The target is a bacterial SnoaL-like domain-containing protein.

Target sequence: MTLSRATMDRIMDEHFAFEMRDDVEGVLATLAEDVEHDIVGAPTGATEGREAARGFYEALFSDLADGRVTTIRRLYGDDFLIDESQWSGRAPGRPFGIAGGNRPLSFRLLHVVQFRPNGAIARENVWIDLAAIQQQLALG

Starting minibinder sequence: SDAVEFARERLERIVRQEEAGLIGADYVRNAMEALDLLEEHQGLEDNPEWQEIMRELEELYERLKRREAQ

Computed backbone of the complex, before any changes:
């Protein structure tokens, strides 16, 4: 069965909503148990399973605060979507290894998400505008 | 098309980030993999603009791979 665009949108919006609430268990519930989770540039590389993803989200939620994500556009296939969005908020921790100093931060994101037929996210690749982050948080 | 415009923006952002020393070959490879999904789904293999974008990404990827191997 092919998922509808509306269904993929609903699941992705729910996934983002959990992220904006710092709800680790909610985010993990949108993922397949054996999810491939790939934060591009992360030292771990792509990881498998919800427990590796848990570690990522726990660190992410300690590093960033007051986040909002706004979708700019989506592109779709039969079992995947690509979401281009803008994240904005503050950086109390060390997002992506860069000291945040509790400063305002905004950057472009790209999510490539592939779904199982039942709607669970099977693969999630996240692309981050590291130049924007470095520029905003650079300065000692 | 939407896909070609999207890919061009990705290439431009990748080039800027590479010039700033922020990304390596893995970053570019992952971008190419994401664009491969669109290429296959939307039948973009013979689109000349698409082909040029993918060629530029592949060239950049190979350059970065060579640099990192040294």
């Amino acid at each position: 069965m092919t998922l509808s665009r509306a269904t993929m949108d609903r699941i992705m919006d729910e996934h983002f909503a959990f992220e904006m609430r710092d709800d680790v268990e909610g985010v993990l519930a949108t993922l397949a148990e054996d999810v491939e989770h790939d934060i591009v540039g992360a030292p771990t590389g792509a990881t498998e399973g919800r427990e590796a993803a848990r570690g990522f989200y726990e660190a992410l939620f300690s590093d960033l605060a007051d986040g909002r994500v706004t979708t700019i556009r989506r592109l779709y296939g039969d079992d995947f979507l690509i979401d281009e969005s803008q994240w904005s908020g503050r950086a109390p921790g060390r997002p992506f290894g860069i000291a945040g100093g509790n400063r305002p931060l905004s950057f472009r994101l790209l999510h490539v998400v592939q779904f199982r037929p039942n709607g669970a996210i099977a693969r999630e690749n996240v692309w981050i505008d590291l130049a924007a982050i470095q520029q905003q948080l650079a300065l000692g | 098309s939407d896909a070609v415009e999207f890919a061009r923006e990705r290439l431009e952002r990748i080039v800027r980030q590479e010039e700033a020393g922020l990304i390596g070959a893995d970053y570019v490879r992952n971008a190419m993999e994401a664009l491969d999904l669109l290429e296959e789904h939307q039948g973009l293999e013979d689109n000349p603009e698409w082909q040029e974008i993918m060629r530029e990404l592949e060239e950049l990827y190979e350059r970065l791979k060579r640099r990192e191997a040294q």

All the structures and binding outcomes that follow are computed predictions, not measurements.

## Step 1: Leu38

We begin by changing the binder's leucine 38 to tyrosine, and predicted affinity falls sharply. Leucine rests against the target's Leu75 and Ile82, whereas the variant cannot be placed reliably. This greasy patch may have trouble accommodating a larger, hydroxyl-tipped ring.

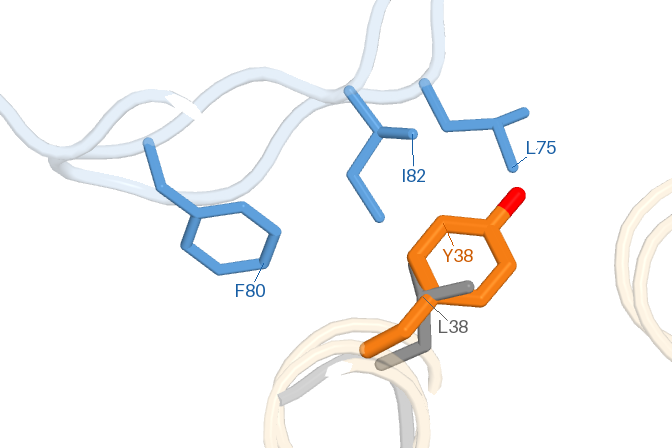
Leucine 38 (gray) to tyrosine (orange), overlaid on the earlier pose, with target Leu75, Phe80 and Ile82 in blue. Only one of the repeated predictions is pictured each time, with dashes for its possible hydrogen bonds; only those that persist from model to model count as bonds in the text.

## Step 2: Leu37

Next door, leucine 37 to histidine is predicted to impair binding severely. Leucine lies against the target's Phe80, and with histidine no convincing complex emerges. A polar ring is probably a poor partner for that hydrophobic surface.

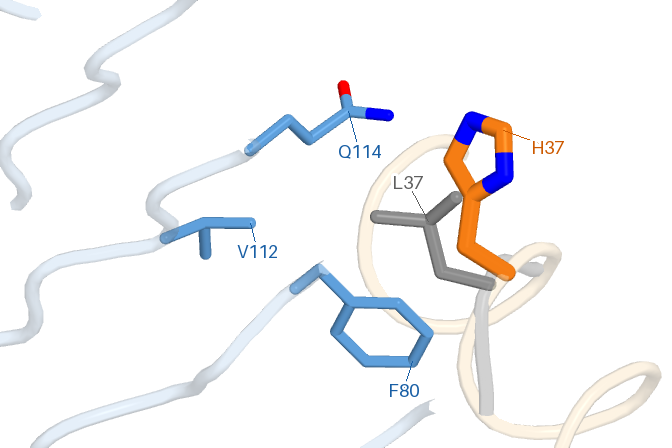
Leucine 37 to histidine, overlaid on the earlier pose, near target Phe80 and Val112.

## Step 3: Phe6 and Glu9

Now we pair phenylalanine 6 to tyrosine with glutamate 9 to tryptophan, and the modelled interaction gets much weaker. In the binder's first helix, Phe6 nestles among target Arg73, Leu75, Ile82 and Leu110, while Glu9 forms a salt bridge with that arginine. The variant's placement is uncertain, and this step cannot separate the mutations.

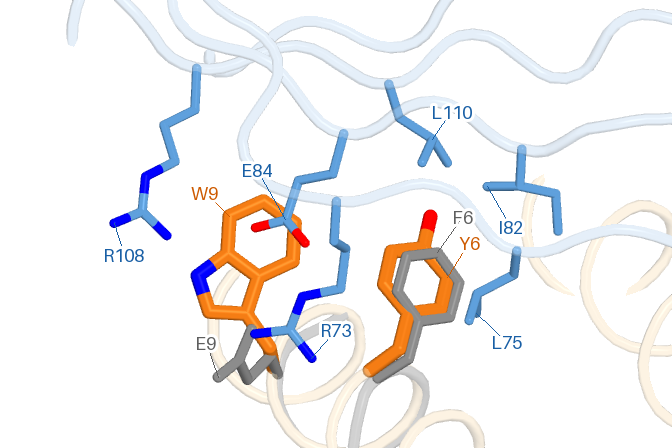
Phenylalanine 6 to tyrosine and glutamate 9 to tryptophan, near target Arg73, Ile82 and Glu84.

## Step 4: Asn30

With asparagine 30 to arginine, the design is expected to be a stronger binder. This second-helix position keeps its packing against target Val40 and Trp127, but trades a hydrogen bond to Asn125 for a salt bridge with Asp38. Reaching that acid with a long, positive side chain plausibly explains the gain. This variant becomes the parent sequence, the best so far and the basis for further mutations.

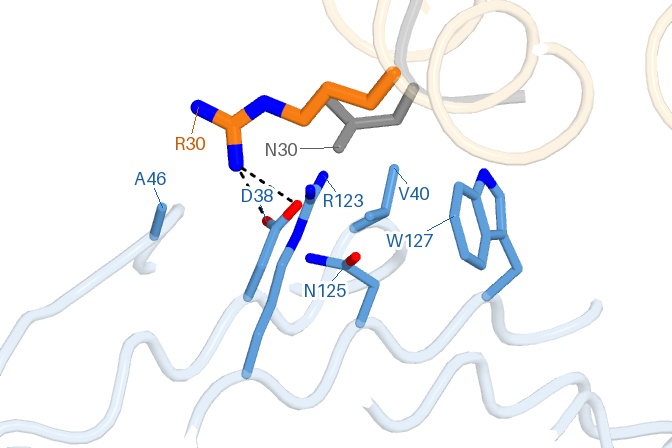
Asparagine 30 to arginine, with target Asp38, Val40, Asn125 and Trp127.

## Step 5: Asp2 and Arg30

Combine aspartate 2 to tryptophan with arginine 30 to tryptophan, and predicted affinity falls steeply. The binder's Asp2 only grazes target Arg73 and Leu75, while its Arg30 pairs with target Asp38. Losing that charge pair could matter, but with two mutations and no dependable structure, the cause stays open.

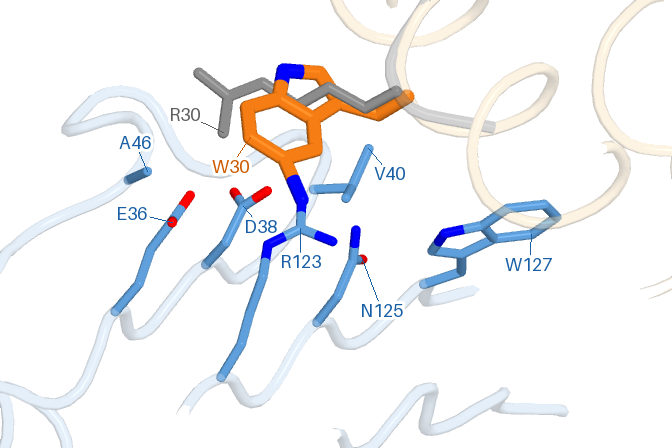
Arginine 30 to tryptophan, with target Asp38, Val40 and Trp127.

## Step 6: Tyr27

Changing tyrosine 27 to glutamate is expected to make a far weaker binder. The tyrosine ring leans on the target's Val40 and Trp127, and the variant has no well-defined position. The likely problem is a charge where nonpolar packing used to be.

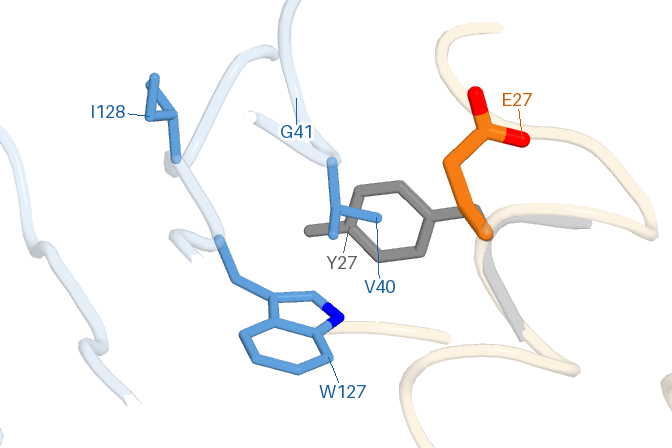
Tyrosine 27 to glutamate, overlaid on the earlier pose, near target Val40 and Trp127.

## Step 7: Arg10

Arginine 10 to lysine is predicted to impair binding. Arginine bridges to the target's Glu84 and touches Leu110, although it sits near the like-charged Arg108. Lysine contacts target Trp127 instead, so keeping the charge does not preserve the partners.

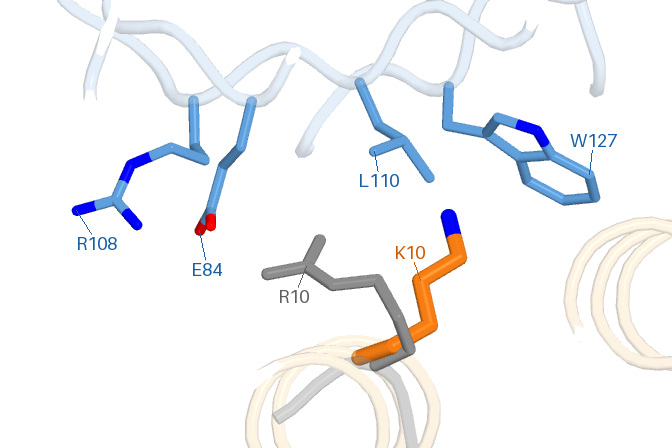
Arginine 10 to lysine, with target Glu84, Arg108, Leu110 and Trp127.

## Step 8: Tyr27

When we change tyrosine 27 to phenylalanine, the modelled interaction gets weaker. The ring still meets the target's Val40 but loses Trp127. In this parent sequence, the hydroxyl may help hold the ring against both.

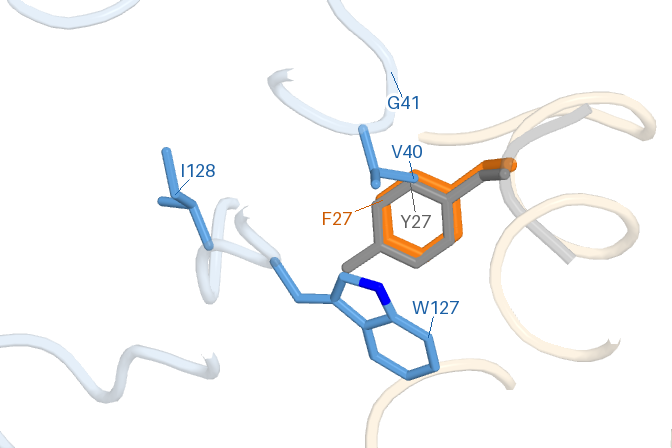
Tyrosine 27 to phenylalanine, with target Val40, Trp127 and Ile128.

## Step 9: Glu9 and Leu37

Together, glutamate 9 to asparagine and leucine 37 to glutamine make predicted affinity fall a long way. One removes the charge that pairs with target Arg73, and the other makes the partner of target Phe80 polar. Either could be costly, and the variant's arrangement is too uncertain to tell us more.

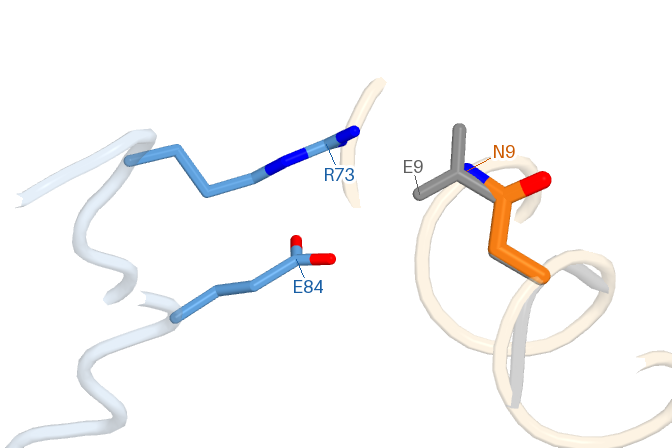
Glutamate 9 to asparagine, overlaid on the earlier pose, near target Arg73 and Glu84.

## Step 10: Gln17

The design carrying glutamine 17 to isoleucine is expected to be a weaker binder. Glutamine lies against target Asp129 and hydrogen-bonds to the backbone of Leu130. Isoleucine's side chain cannot make that bond and only brushes this stretch, which probably accounts for the loss.

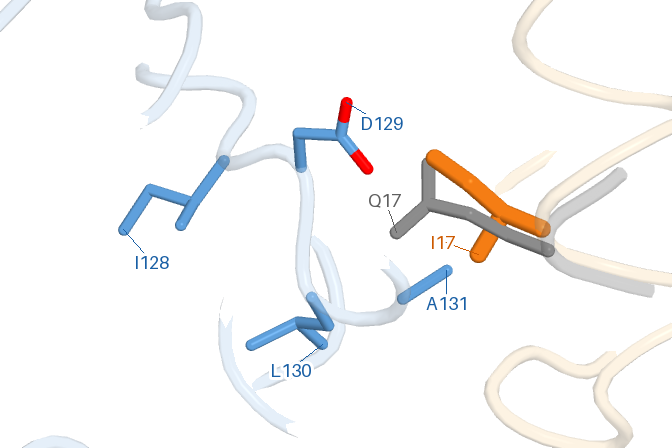
Glutamine 17 to isoleucine, beside target Ile128 through Ala131.

## Step 11: Glu5

Predicted affinity also falls with glutamate 5 to isoleucine. Glutamate forms a salt bridge with the target's Arg73, while isoleucine finds no lasting partner. That suggests the charge pair is useful in this parent sequence.

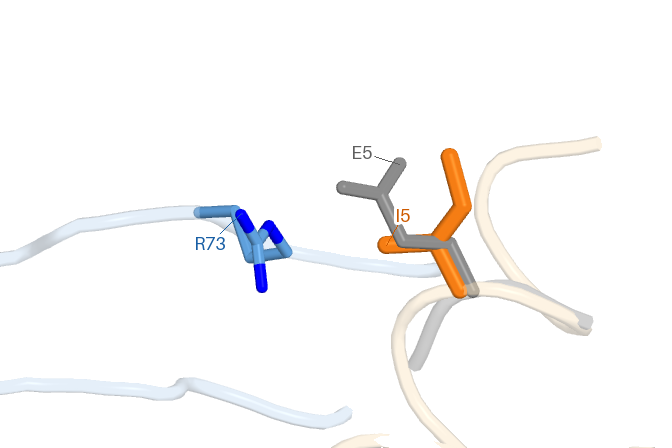
Glutamate 5 to isoleucine, with target Arg73.

## Step 12: Gln17 and Ala31

Glutamine 17 to histidine, together with alanine 31 to valine, leaves predicted affinity about the same. Histidine keeps the backbone hydrogen bond to target Leu130 and adds bonds to Asp129 and Ala131, while valine, like alanine, touches Trp127. Elsewhere, binder Leu22 loses target Gln134, binder Ala34 loses target Trp127, and binder Arg30 approaches the target's positive Arg123. Gains and losses may cancel, and we keep neither mutation.

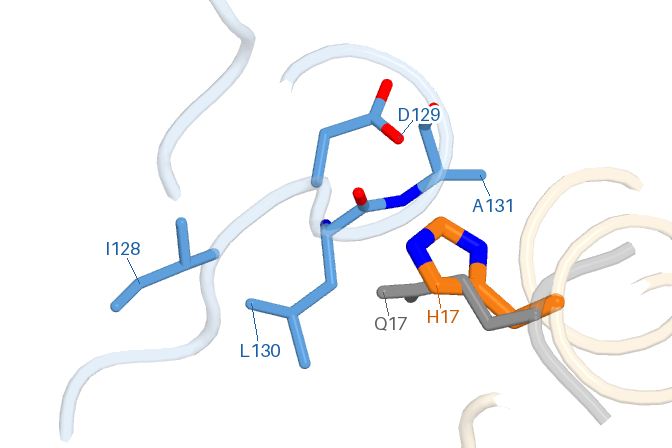
Glutamine 17 to histidine, with target Asp129, Leu130 and Ala131.

## Step 13: Glu9

On its own, glutamate 9 to tryptophan is predicted to impair binding. The ring settles against target Glu84 and Arg108, but the salt bridge to Arg73 goes, as does the one between binder Arg10 and target Glu84. The new packing apparently cannot repay those losses.

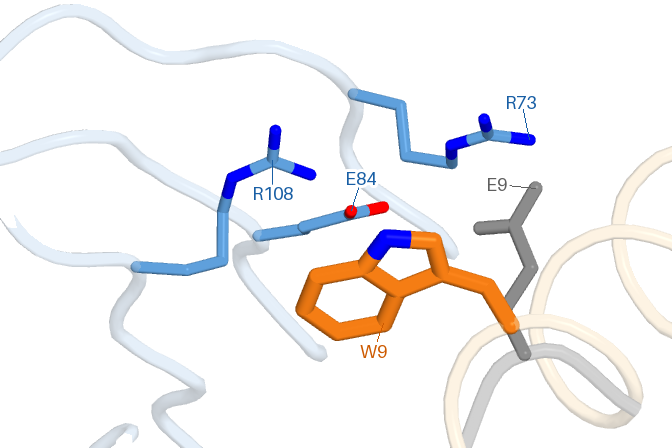
Glutamate 9 to tryptophan, with target Arg73, Glu84 and Arg108.

## Step 14: Arg10

Now take arginine 10 to tryptophan: the modelled interaction gets much stronger. Tryptophan spans the target's Leu110 and Trp127 and removes a positive charge near Arg108. The binder's Arg13 takes over the salt bridge to target Glu84, leaving Asp129, and binder Asp2 gains a backbone hydrogen bond with target Arg73. The design seems to gain hydrophobic packing while keeping Glu84 paired, and it becomes our parent sequence.

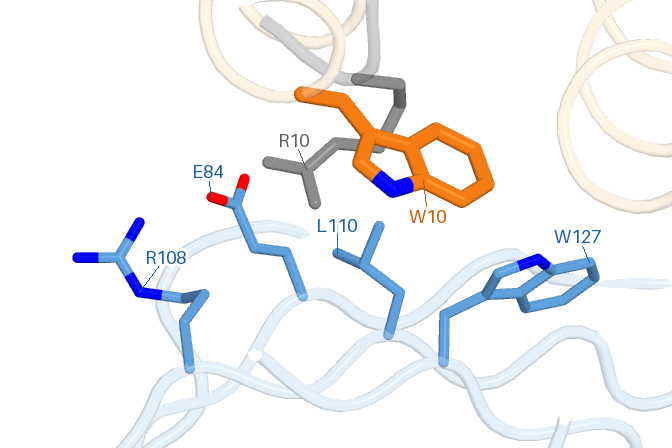
Arginine 10 to tryptophan, with target Glu84, Arg108, Leu110 and Trp127.

## Step 15: Leu37 and His41

With leucine 37 to methionine and histidine 41 to alanine, predicted affinity rises. Both positions still touch the target's Phe80, while alanine gives up histidine's contacts with Gly77 and Asp78. A flexible chain and a smaller neighbour may fit around that ring better, though neither can take the credit alone. Both mutations join the parent sequence.

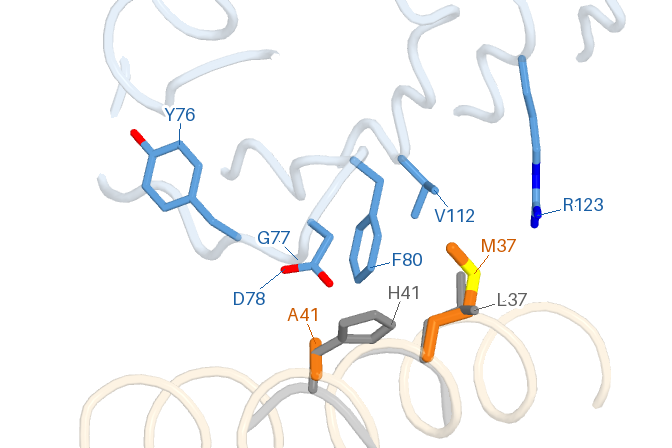
Leucine 37 to methionine and histidine 41 to alanine, with target Gly77, Asp78 and Phe80.

## Step 16: Phe6

Phenylalanine 6 to tyrosine, this time alone, is expected to give a weaker binder. Either ring touches target Arg73, Leu75, Ile82, Glu84 and Leu110, so the local contacts do not explain it. Burying a hydroxyl may be costly, and binder Arg30 also moves near the target's like-charged Arg123.

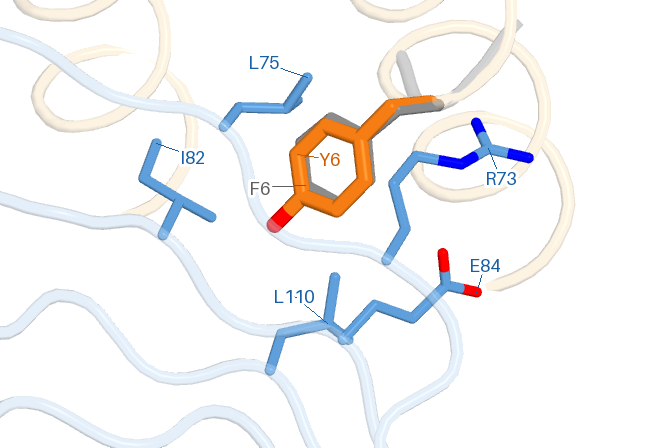
Phenylalanine 6 to tyrosine, among target Leu75, Ile82 and Leu110.

## Step 17: Leu38

The modelled interaction gets weaker with leucine 38 to phenylalanine. Target Leu75 and Ile82 remain the partners, and binder Arg30 again nears target Arg123. Since tyrosine also fares poorly here, I suspect this patch dislikes aromatic bulk, with or without a hydroxyl.

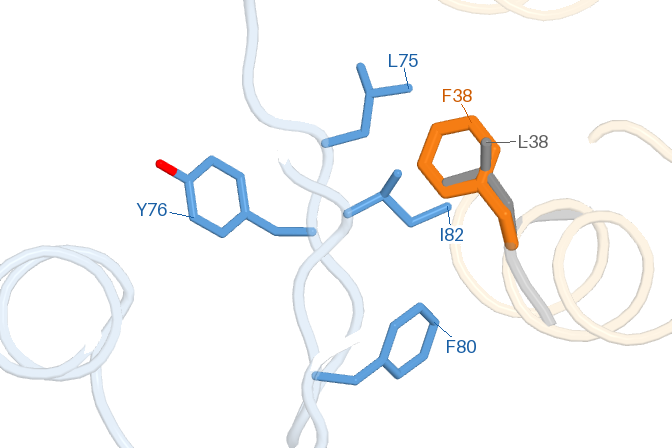
Leucine 38 to phenylalanine, with target Leu75 and Ile82.

## Step 18: Trp10

Change tryptophan 10 to methionine, and predicted affinity falls. Methionine reaches the same target residues, Leu110 and Trp127, and binder Gln17 even gains a hydrogen bond to the backbone of target Ala131. A broad, rigid ring presumably covers this surface better than a slender chain.

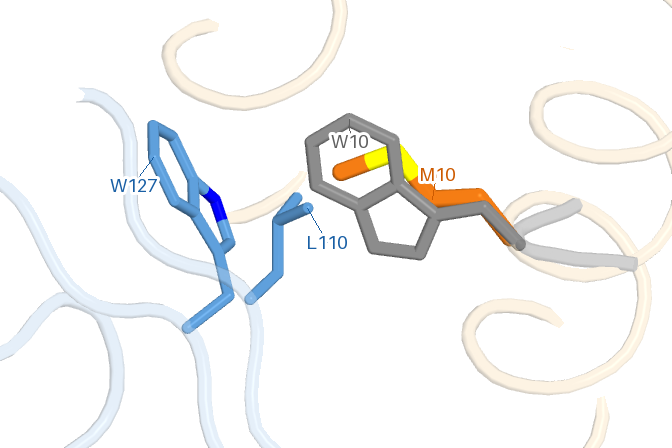
Tryptophan 10 to methionine, with target Leu110 and Trp127.

## Step 19: Tyr27

We revisit tyrosine 27 to phenylalanine in the current parent sequence, and predicted affinity is essentially unchanged. The hydrogen bond to the backbone of target Ile128 disappears, but unlike in step 8, the ring holds both Val40 and Trp127. That suggests the packing matters more than the bond. Tyrosine stays.

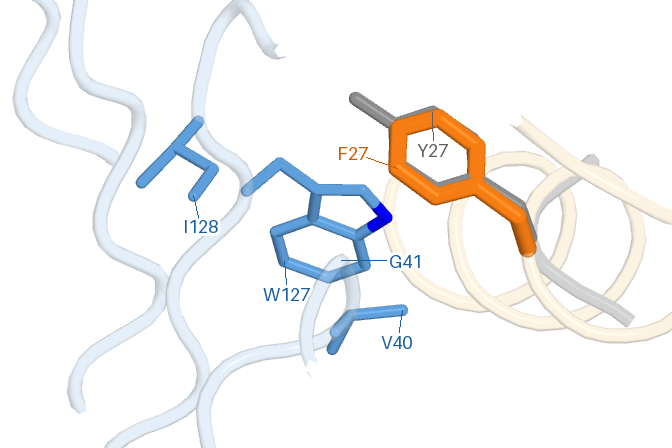
Tyrosine 27 to phenylalanine, beside target Val40, Trp127 and Ile128.

## What this target wants

The best of these variants comes from step 15 and is expected to be a much stronger binder than the start. It carries arginine 10 to tryptophan, asparagine 30 to arginine, leucine 37 to methionine and histidine 41 to alanine.

Final sequence: SDAVEFAREWLERIVRQEEAGLIGADYVRRAMEALDMLEEAQGLEDNPEWQEIMRELEELYERLKRREAQ

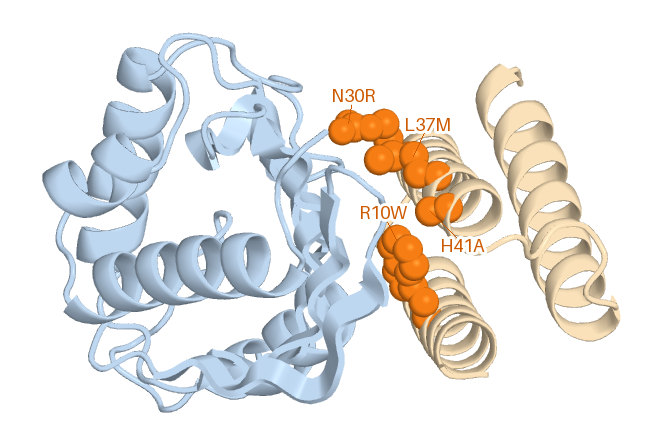
The final complex, with the target pale blue, the binder pale orange and side chains that differ from the start as orange spheres.

The predictions favor a hydrophobic core laid across the target's strands. Binder Trp10 covers target Leu110 and Trp127, binder Phe6 and Leu38 share target Leu75 and Ile82, and an aromatic ring at binder position 27 meets target Val40 and Trp127. Beside the target's Phe80, they favor Met37 and Ala41 as a pair.

Around that core, they favor matched polar partners: binder Arg30 for target Asp38, binder Glu9 for target Arg73, and a side chain at position 17 that can hydrogen-bond to the target's backbone. The binder's Glu5 also appears worth keeping.

They disfavor polar replacements at binder position 37, a negative charge at 27, aromatic bulk at 38, an added hydroxyl at 6, and hydrophobic residues in place of the polar ones at 5, 9 and 17.